# Side-chain substitutions in a nanobody against a RelE/ParE family toxin

The target was a bacterial type II toxin-antitoxin system RelE/ParE family toxin.

Target sequence: MNERTIKIVLSDDAKNFIKIQPLKAQQKIVYNIKKVEGGVMDKELFKKLDDTDIWELRTLFNGICYRLLSFWDNDEGALVIVTHGIIKKTQKTPSKEIAKAEAIRTEYFNDKKEQIWQK

Starting nanobody, numbered sequentially along the chain: EVQLVESGGGLVEAGGSLRLSCVASGLTDSIHAMAWFRQVPGQEREFVSHILWYVPGTYYADSVKGRFTISRDNAKNAMYLQMNELKPDDTAVYYCAARTKPGGSFSSPSSYDFWGQGTQVTVSS

Co-folded model of the target and the binder:
Amino acid sequence: MNERTIKIVLSDDAKNFIKIQPLKAQQKIVYNIKKVEGGVMDKELFKKLDDTDIWELRTLFNGICYRLLSFWDNDEGALVIVTHGIIKKTQKTPSKEIAKAEAIRTEYFNDKKEQIWQK
Amino acid sequence: EVQLVESGGGLVEAGGSLRLSCVASGLTDSIHAMAWFRQVPGQEREFVSHILWYVPGTYYADSVKGRFTISRDNAKNAMYLQMNELKPDDTAVYYCAARTKPGGSFSSPSSYDFWGQGTQVTVSS
């Protein structure tokens, strides 16, 4: 039983990444996003990357590993911000992509802090 | 290195509108946020607005809030400033700026490491 609603917000880059995929891949990616929004926390769908604050939304379709990198905003309850998407060609998510997502997360929270501080 | 080119400035009567554009090129993957600043001769650069490059997040100086709208199109590496209800006090050179390293205040010019050459906006009464 899911006691809370998770909201997943896609960046423009993540939306664009999904849009350029084959239609059936788009459909499965969106289906899996909706499952996670409904509270399904299966590691095959949504997994925290070790030693990071970054989570992956994971979709396997026709042998292709789609990954949406994301992070939680716990100040907003159950909000997940998706930074960008990749096609994973190795067993590990490239460190460059994790660093990109972490830097985006840092700026996201810096912006929130500055707006609060100015009040 | 990131290069920034502004356009869209000009002369407009008070109450009019202008749309500024800033196109980024070079190592644009490193951009985390972009901003508009403006400067009147003899004064320091004044923060106008900023936008986060990859996730939602915008902020406006009080003097322009409700009249100006910042936006971006990442596919074109472009940022825009829609300026409505322009006043003579909005007359300035408008600069776009990009920051490629997290940290520092978004309203401080020192937090931005790449700058355009500026575009003049003149609002007549």

All structures and binding effects described here were predicted by computation, and none was measured experimentally.

## 1. T58Y/Y59S/P102R/G103K

The predicted affinity of the T58Y/Y59S/P102R/G103K mutant came out far behind that of the starting parent sequence, which was retained. In the binder's CDR2, Thr58 had made a backbone hydrogen bond to target Gln115, and Tyr59 a hydrogen bond to target Gln118. In CDR3, Pro102 and Gly103 had engaged target Glu107. The mutant could not be placed reliably, so the loss could not be traced to any one substitution.

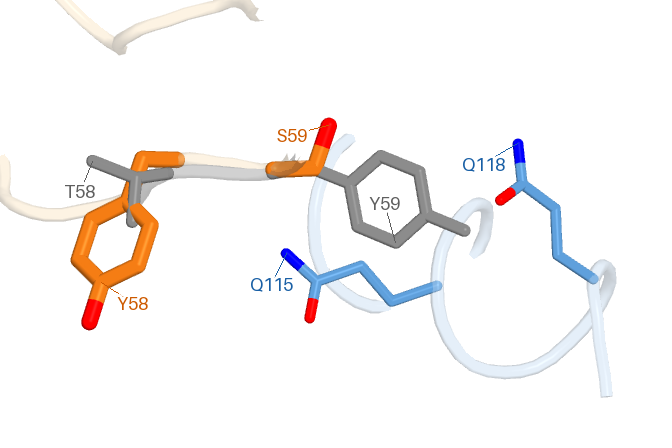
Y59S and T58Y overlaid on the parent complex near target Gln115 and Gln118, with old side chains gray, new ones orange and target residues blue. Only one of the repeated predictions is pictured each time, with dashes for its possible hydrogen bonds; only those that persist from model to model count as bonds in the text.

## 2. V55L

The predicted consequence of V55L was preserved binding, and the parent sequence stood. Val55 in CDR2 lay against a hydrophobic target patch formed by Ile81, Ile104 and Tyr108. The longer leucine also reached target Ser11 and Phe71, but binder Tyr54 lost contact with target Asp13, possibly offsetting the added packing.

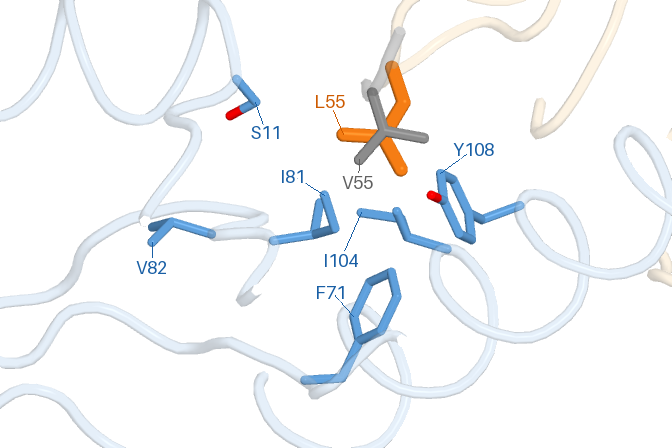
V55L among target Ser11, Phe71, Ile81, Ile104 and Tyr108.

## 3. H32Y

With H32Y, the modelled interaction benefited, and the mutant became the parent sequence. His32 in CDR1 had rested on Ala103 and Glu107 of a target helix. Tyrosine kept these contacts and added target Ile104, suggesting that its larger ring covered more of the helix's nonpolar surface.

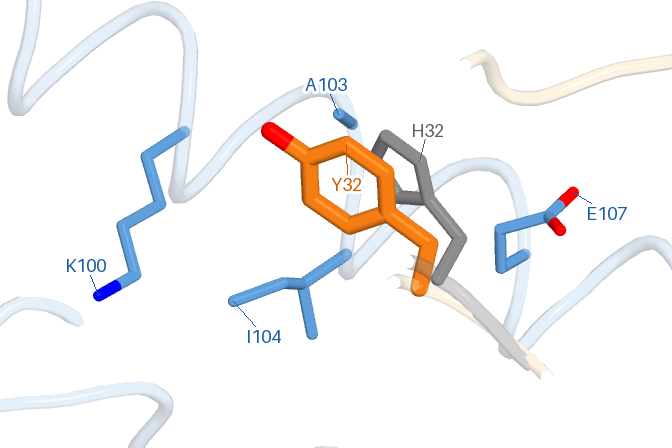
H32Y beside target Ala103, Ile104 and Glu107.

## 4. S107R

The substitution S107R was made, and the predicted outcome was essentially no change, so it was not adopted. Arginine at this CDR3 position might have paired with target Glu114, but like serine it only grazed that residue and target Gln118.

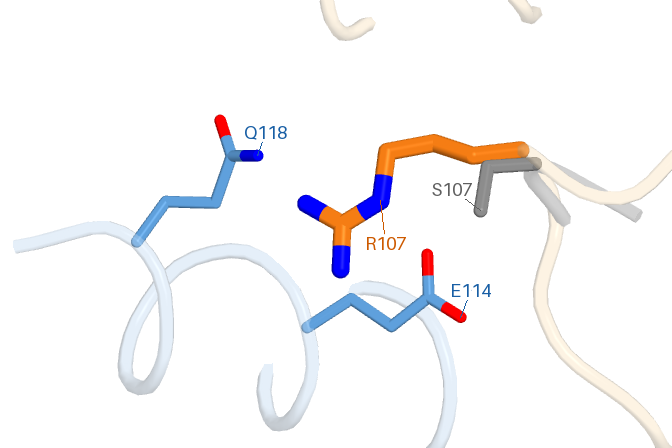
S107R near target Glu114 and Gln118.

## 5. S30D/L52Y/F106Y/S107K

S30D/L52Y/F106Y/S107K left the nanobody a far weaker predicted binder and was discarded. Binder Ser30 and Ser107 had been peripheral, whereas Leu52 in CDR2 and Phe106 in CDR3 had both pressed against target Glu107 and Asp111. The bulkier tyrosines may have crowded this surface, but no dependable complex emerged to test that reading.

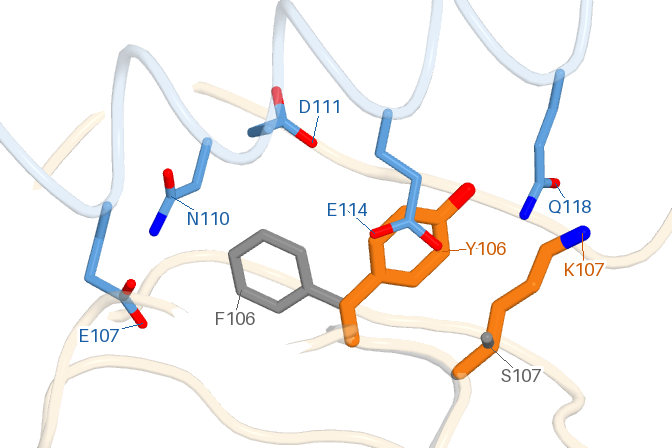
F106Y and S107K overlaid on the parent complex near target Glu107, Asn110, Asp111, Glu114 and Gln118.

## 6. Y54R/R99L

The computed affinity of Y54R/R99L fell far behind that of the parent sequence, which was kept. In CDR2, Arg54 formed a salt bridge with target Asp13 and still touched target Ile104, but lacked the tyrosine's contact with target Lys100. In CDR3, uncharged Leu99 gave up the salt bridge from Arg99 to target Glu107. The new ion pair evidently did not compensate, although either substitution could have caused the decline.

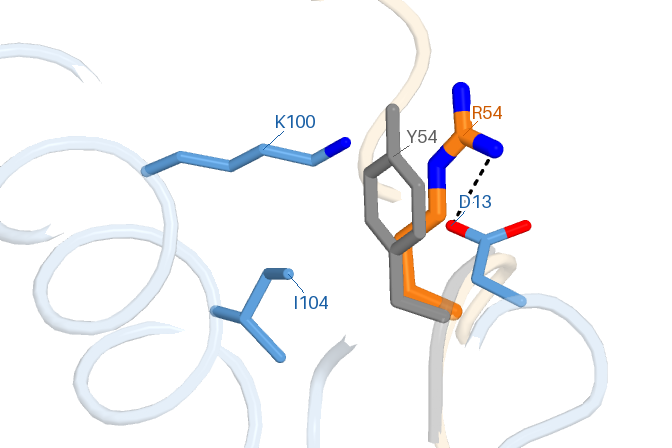
Y54R with target Asp13, Lys100 and Ile104.

## 7. Y59F/P102V/S107Q/S111G

The predicted consequence of Y59F/P102V/S107Q/S111G was strengthened binding, and all four substitutions entered the parent sequence. Binder Phe59 stayed against target Gln115 and Gln118, though without the tyrosine's hydrogen bond. Binder Gln107, longer than serine, settled against target Glu114 and hydrogen-bonded to target Gln118. Elsewhere in CDR3, Val102 kept proline's contacts with target Ala103, Thr106 and Glu107, and position 111 remained without a persistent partner. The glutamine offered a plausible explanation, but its effect was not isolated.

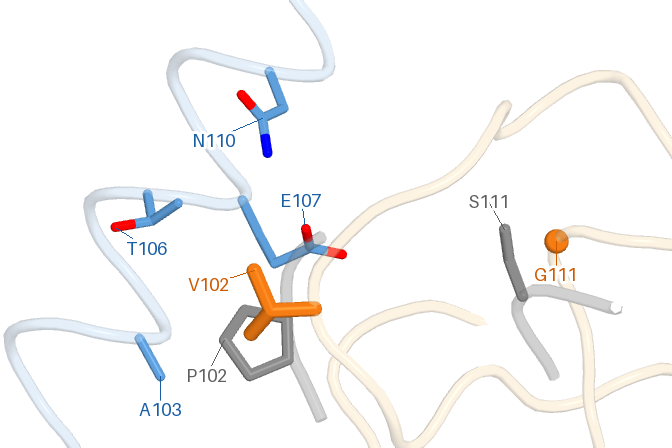
P102V and S111G with target Ala103, Thr106, Glu107 and Asn110.

## 8. V55L/G104N

With V55L/G104N, the modelled interaction suffered greatly, and the parent sequence stood. Binder Leu55 met the same hydrophobic residues as valine, while Asn104 in CDR3 merely brushed target Asn110 and Glu114. Binder Gly103 gained a backbone hydrogen bond to target Asn110, but binder Tyr32, Leu52 and Ser105 lost their respective contacts with target Ile104, Tyr108 and Glu114. Since V55L alone had been neutral in an earlier parent, the loop may have needed glycine's conformational freedom at position 104.

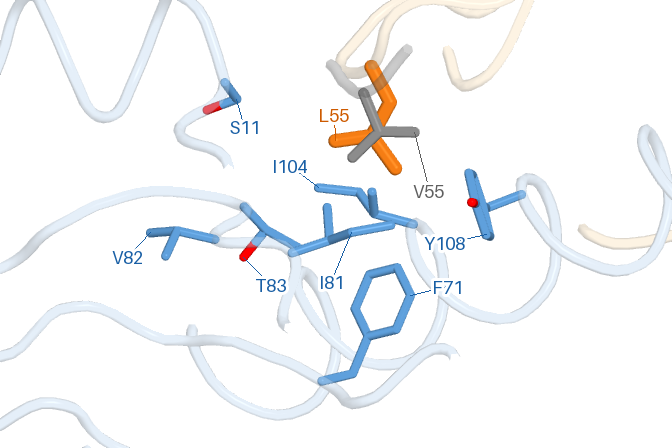
V55L with target Phe71, Ile81, Ile104 and Tyr108.

## 9. V55L/S108D

The substitutions V55L/S108D were made, and the predicted outcome was a steep decline, so neither was kept. Ser108 in CDR3 had no lasting target contact, and the mutant's placement was uncertain, so contacts did not explain the result. One possibility was repulsion between the new aspartate and the acidic target helix.

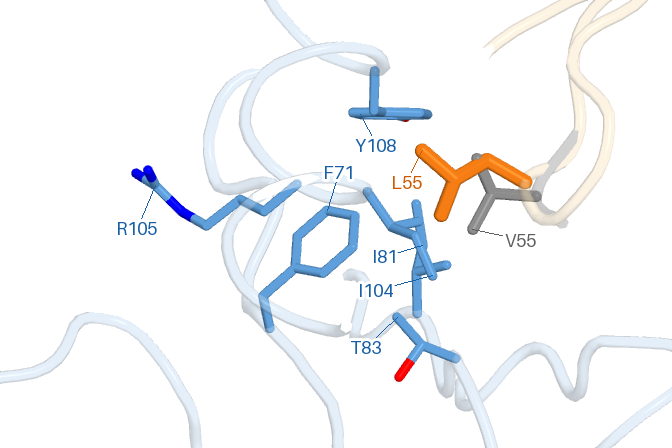
V55L overlaid on the parent complex near target Phe71, Ile81, Ile104 and Tyr108.

## 10. W53R/V55L

W53R/V55L left the nanobody a stronger predicted binder and gave the next parent sequence. Neither tryptophan nor arginine at CDR2 position 53 engaged the target steadily, while binder Leu55 added target Ser11 to valine's contacts. The surrounding interface also shifted: binder Leu52 moved from target Tyr108 to Glu107, binder Phe59 reached target Glu114, and framework Tyr60 made a backbone hydrogen bond to target Gln118. The gain came despite the loss of a salt bridge between framework Arg72 and target Asp12.

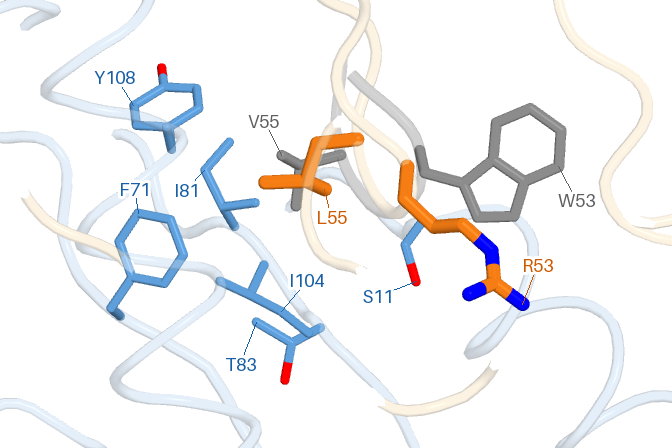
V55L and W53R with target Ser11, Phe71, Ile81, Ile104 and Tyr108.

## 11. L52F/Y54H/F59I/Q107R

The predicted affinity of L52F/Y54H/F59I/Q107R came out far behind that of the parent sequence, which was retained. Every replaced residue had contacted the target's helical stretch between Lys100 and Gln118. Reshaping so much of the binder's surface may have spoiled the fit, but no trustworthy complex was obtained to show where.

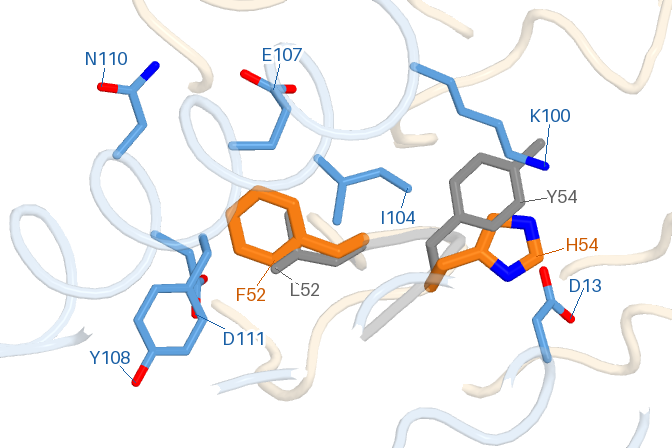
Y54H and L52F overlaid on the parent complex near target Lys100, Ile104, Glu107 and Asp111.

## 12. L55V

The computed consequence of the reversion L55V was weakened binding, so leucine stayed. Valine no longer reached target Ser11 or Phe71, and the contacts gained by binder Leu52, Phe59 and Tyr60 in mutant 10 disappeared. Because binder Arg53 remained, this comparison isolated a contribution from leucine. That advantage apparently depended on the surrounding sequence, since mutant 2 had shown none.

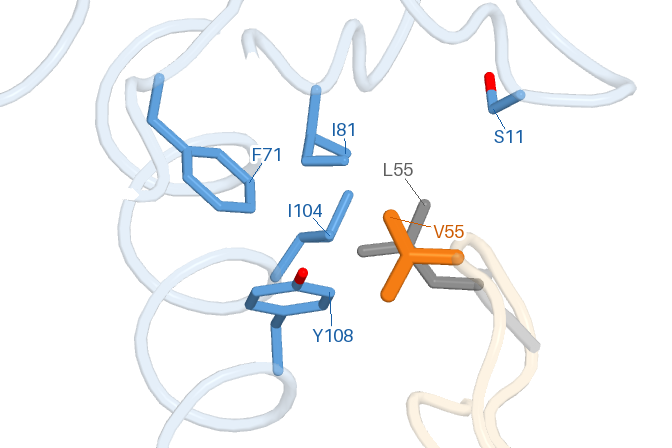
L55V among target Ser11, Phe71, Ile81, Ile104 and Tyr108.

## 13. Y54M

With Y54M, the modelled interaction suffered severely, and tyrosine was kept. Methionine touched target Asp13 and Ile104 but missed target Lys100, as arginine had in mutant 6. Binder Tyr60 also lost its backbone hydrogen bond to target Gln118. A broad, rigid ring probably covered the target's Ile104 and the hydrocarbon stem of its Lys100 better than a flexible chain could.

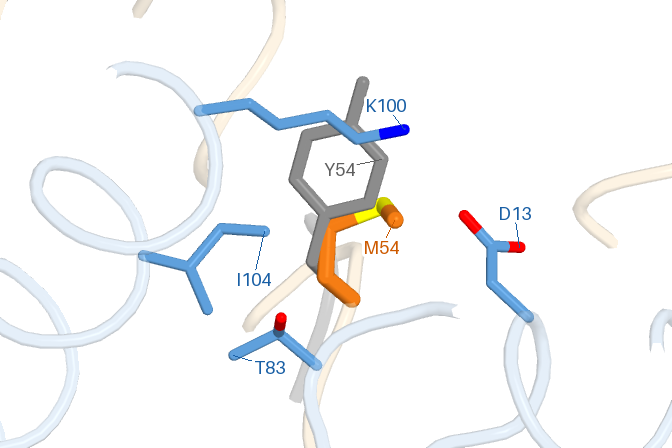
Y54M with target Asp13, Lys100 and Ile104.

## 14. Y32G

The substitution Y32G was made, and the predicted outcome was a large decline, leaving the parent sequence unchanged. Glycine kept none of the ring's packing against target Ala103, Ile104 and Glu107. Together with mutant 3, this suggested that binder position 32 rewarded coverage of the helix, which was absent with glycine, partial with histidine and fuller with tyrosine.

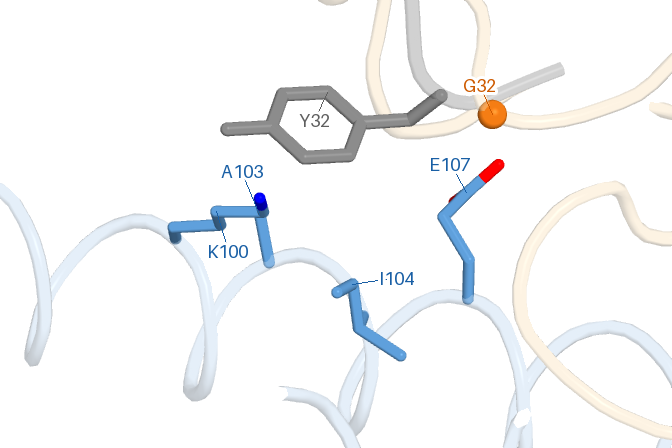
Y32G beside target Ala103, Ile104 and Glu107.

## 15. F106I

F106I left the nanobody about as good a predicted binder as before and was not adopted. Isoleucine stayed against target Asn110 and Asp111 and exchanged target Glu107 for Glu114. An aromatic ring therefore seemed dispensable here when another hydrophobic side chain took its place.

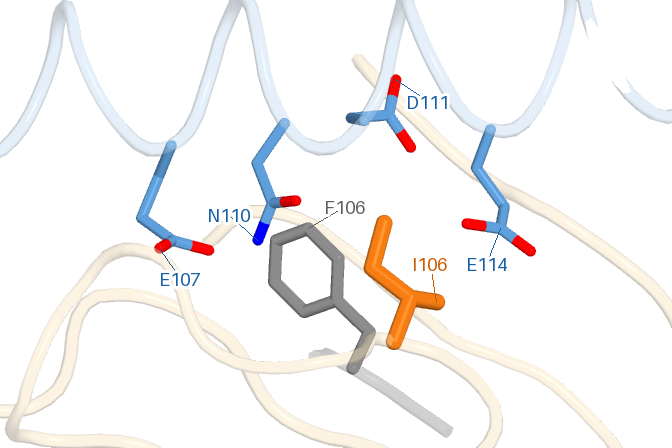
F106I with target Glu107, Asn110, Asp111 and Glu114.

## 16. R99K

The predicted affinity of R99K came out behind that of the parent sequence, so arginine was retained. Lysine preserved the salt bridge to target Glu107, but other contacts shifted, with losses including those of binder Leu55 with target Ser11 and binder Thr58 with target Gln115. Charge alone appeared insufficient, and arginine's longer reach and planar guanidinium group may have positioned the binder better.

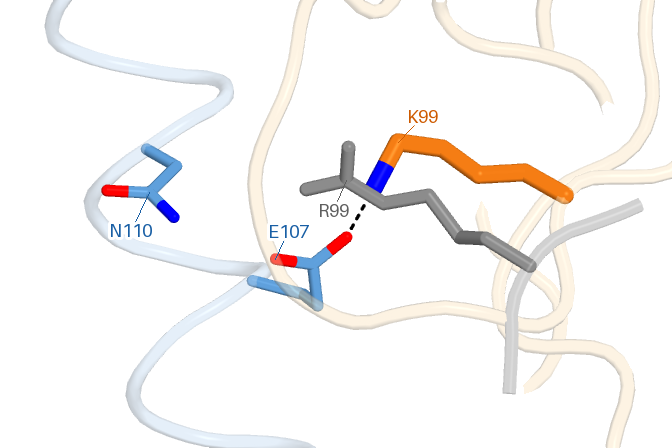
R99K near target Glu107 and Asn110.

## The final design and the target's preferences

The best design was mutant 10, which carried H32Y/W53R/V55L/Y59F/P102V/S107Q/S111G and was predicted to bind far better than the starting nanobody.

Final sequence: EVQLVESGGGLVEAGGSLRLSCVASGLTDSIYAMAWFRQVPGQEREFVSHILRYLPGTFYADSVKGRFTISRDNAKNAMYLQMNELKPDDTAVYYCAARTKVGGSFQSPSGYDFWGQGTQVTVSS

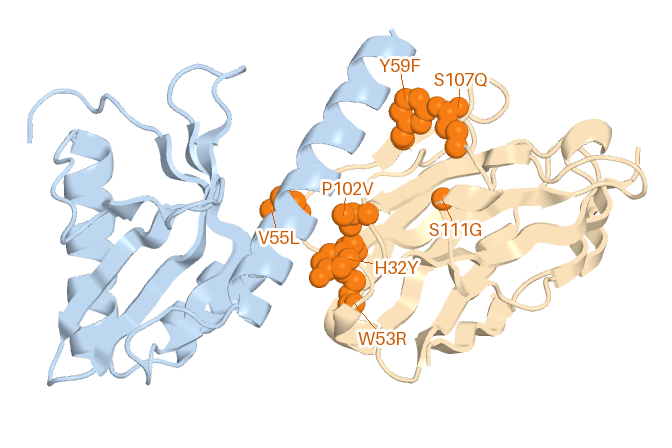
The whole final complex, with the target pale blue, the binder pale orange and side chains that differ from the start as orange spheres.

The predictions favored a binder that followed the target's helical surface from Lys100 to Gln118. At one end, tyrosines at binder positions 32 and 54 covered the area around target Ile104, while binder Leu55 reached the adjoining hydrophobic patch. In the acidic middle, binder Arg99 and the Gly103 backbone engaged target Glu107, and binder His50 hydrogen-bonded to target Asp111. Nonpolar side chains at binder positions 52, 102 and 106 surrounded these polar contacts, with phenylalanine or isoleucine serving at 106. At the far end, binder Phe59 and Gln107 met target Glu114, and the backbone at binder positions 58 and 60 hydrogen-bonded to target Gln115 and Gln118.

The predictions disfavored removing the ring at binder position 32 or 54 and replacing Arg99, even with lysine. Less certainly, because these substitutions came only in combinations, they also argued against enlarging binder Leu52, replacing Gly104 or placing an acidic residue at binder position 108.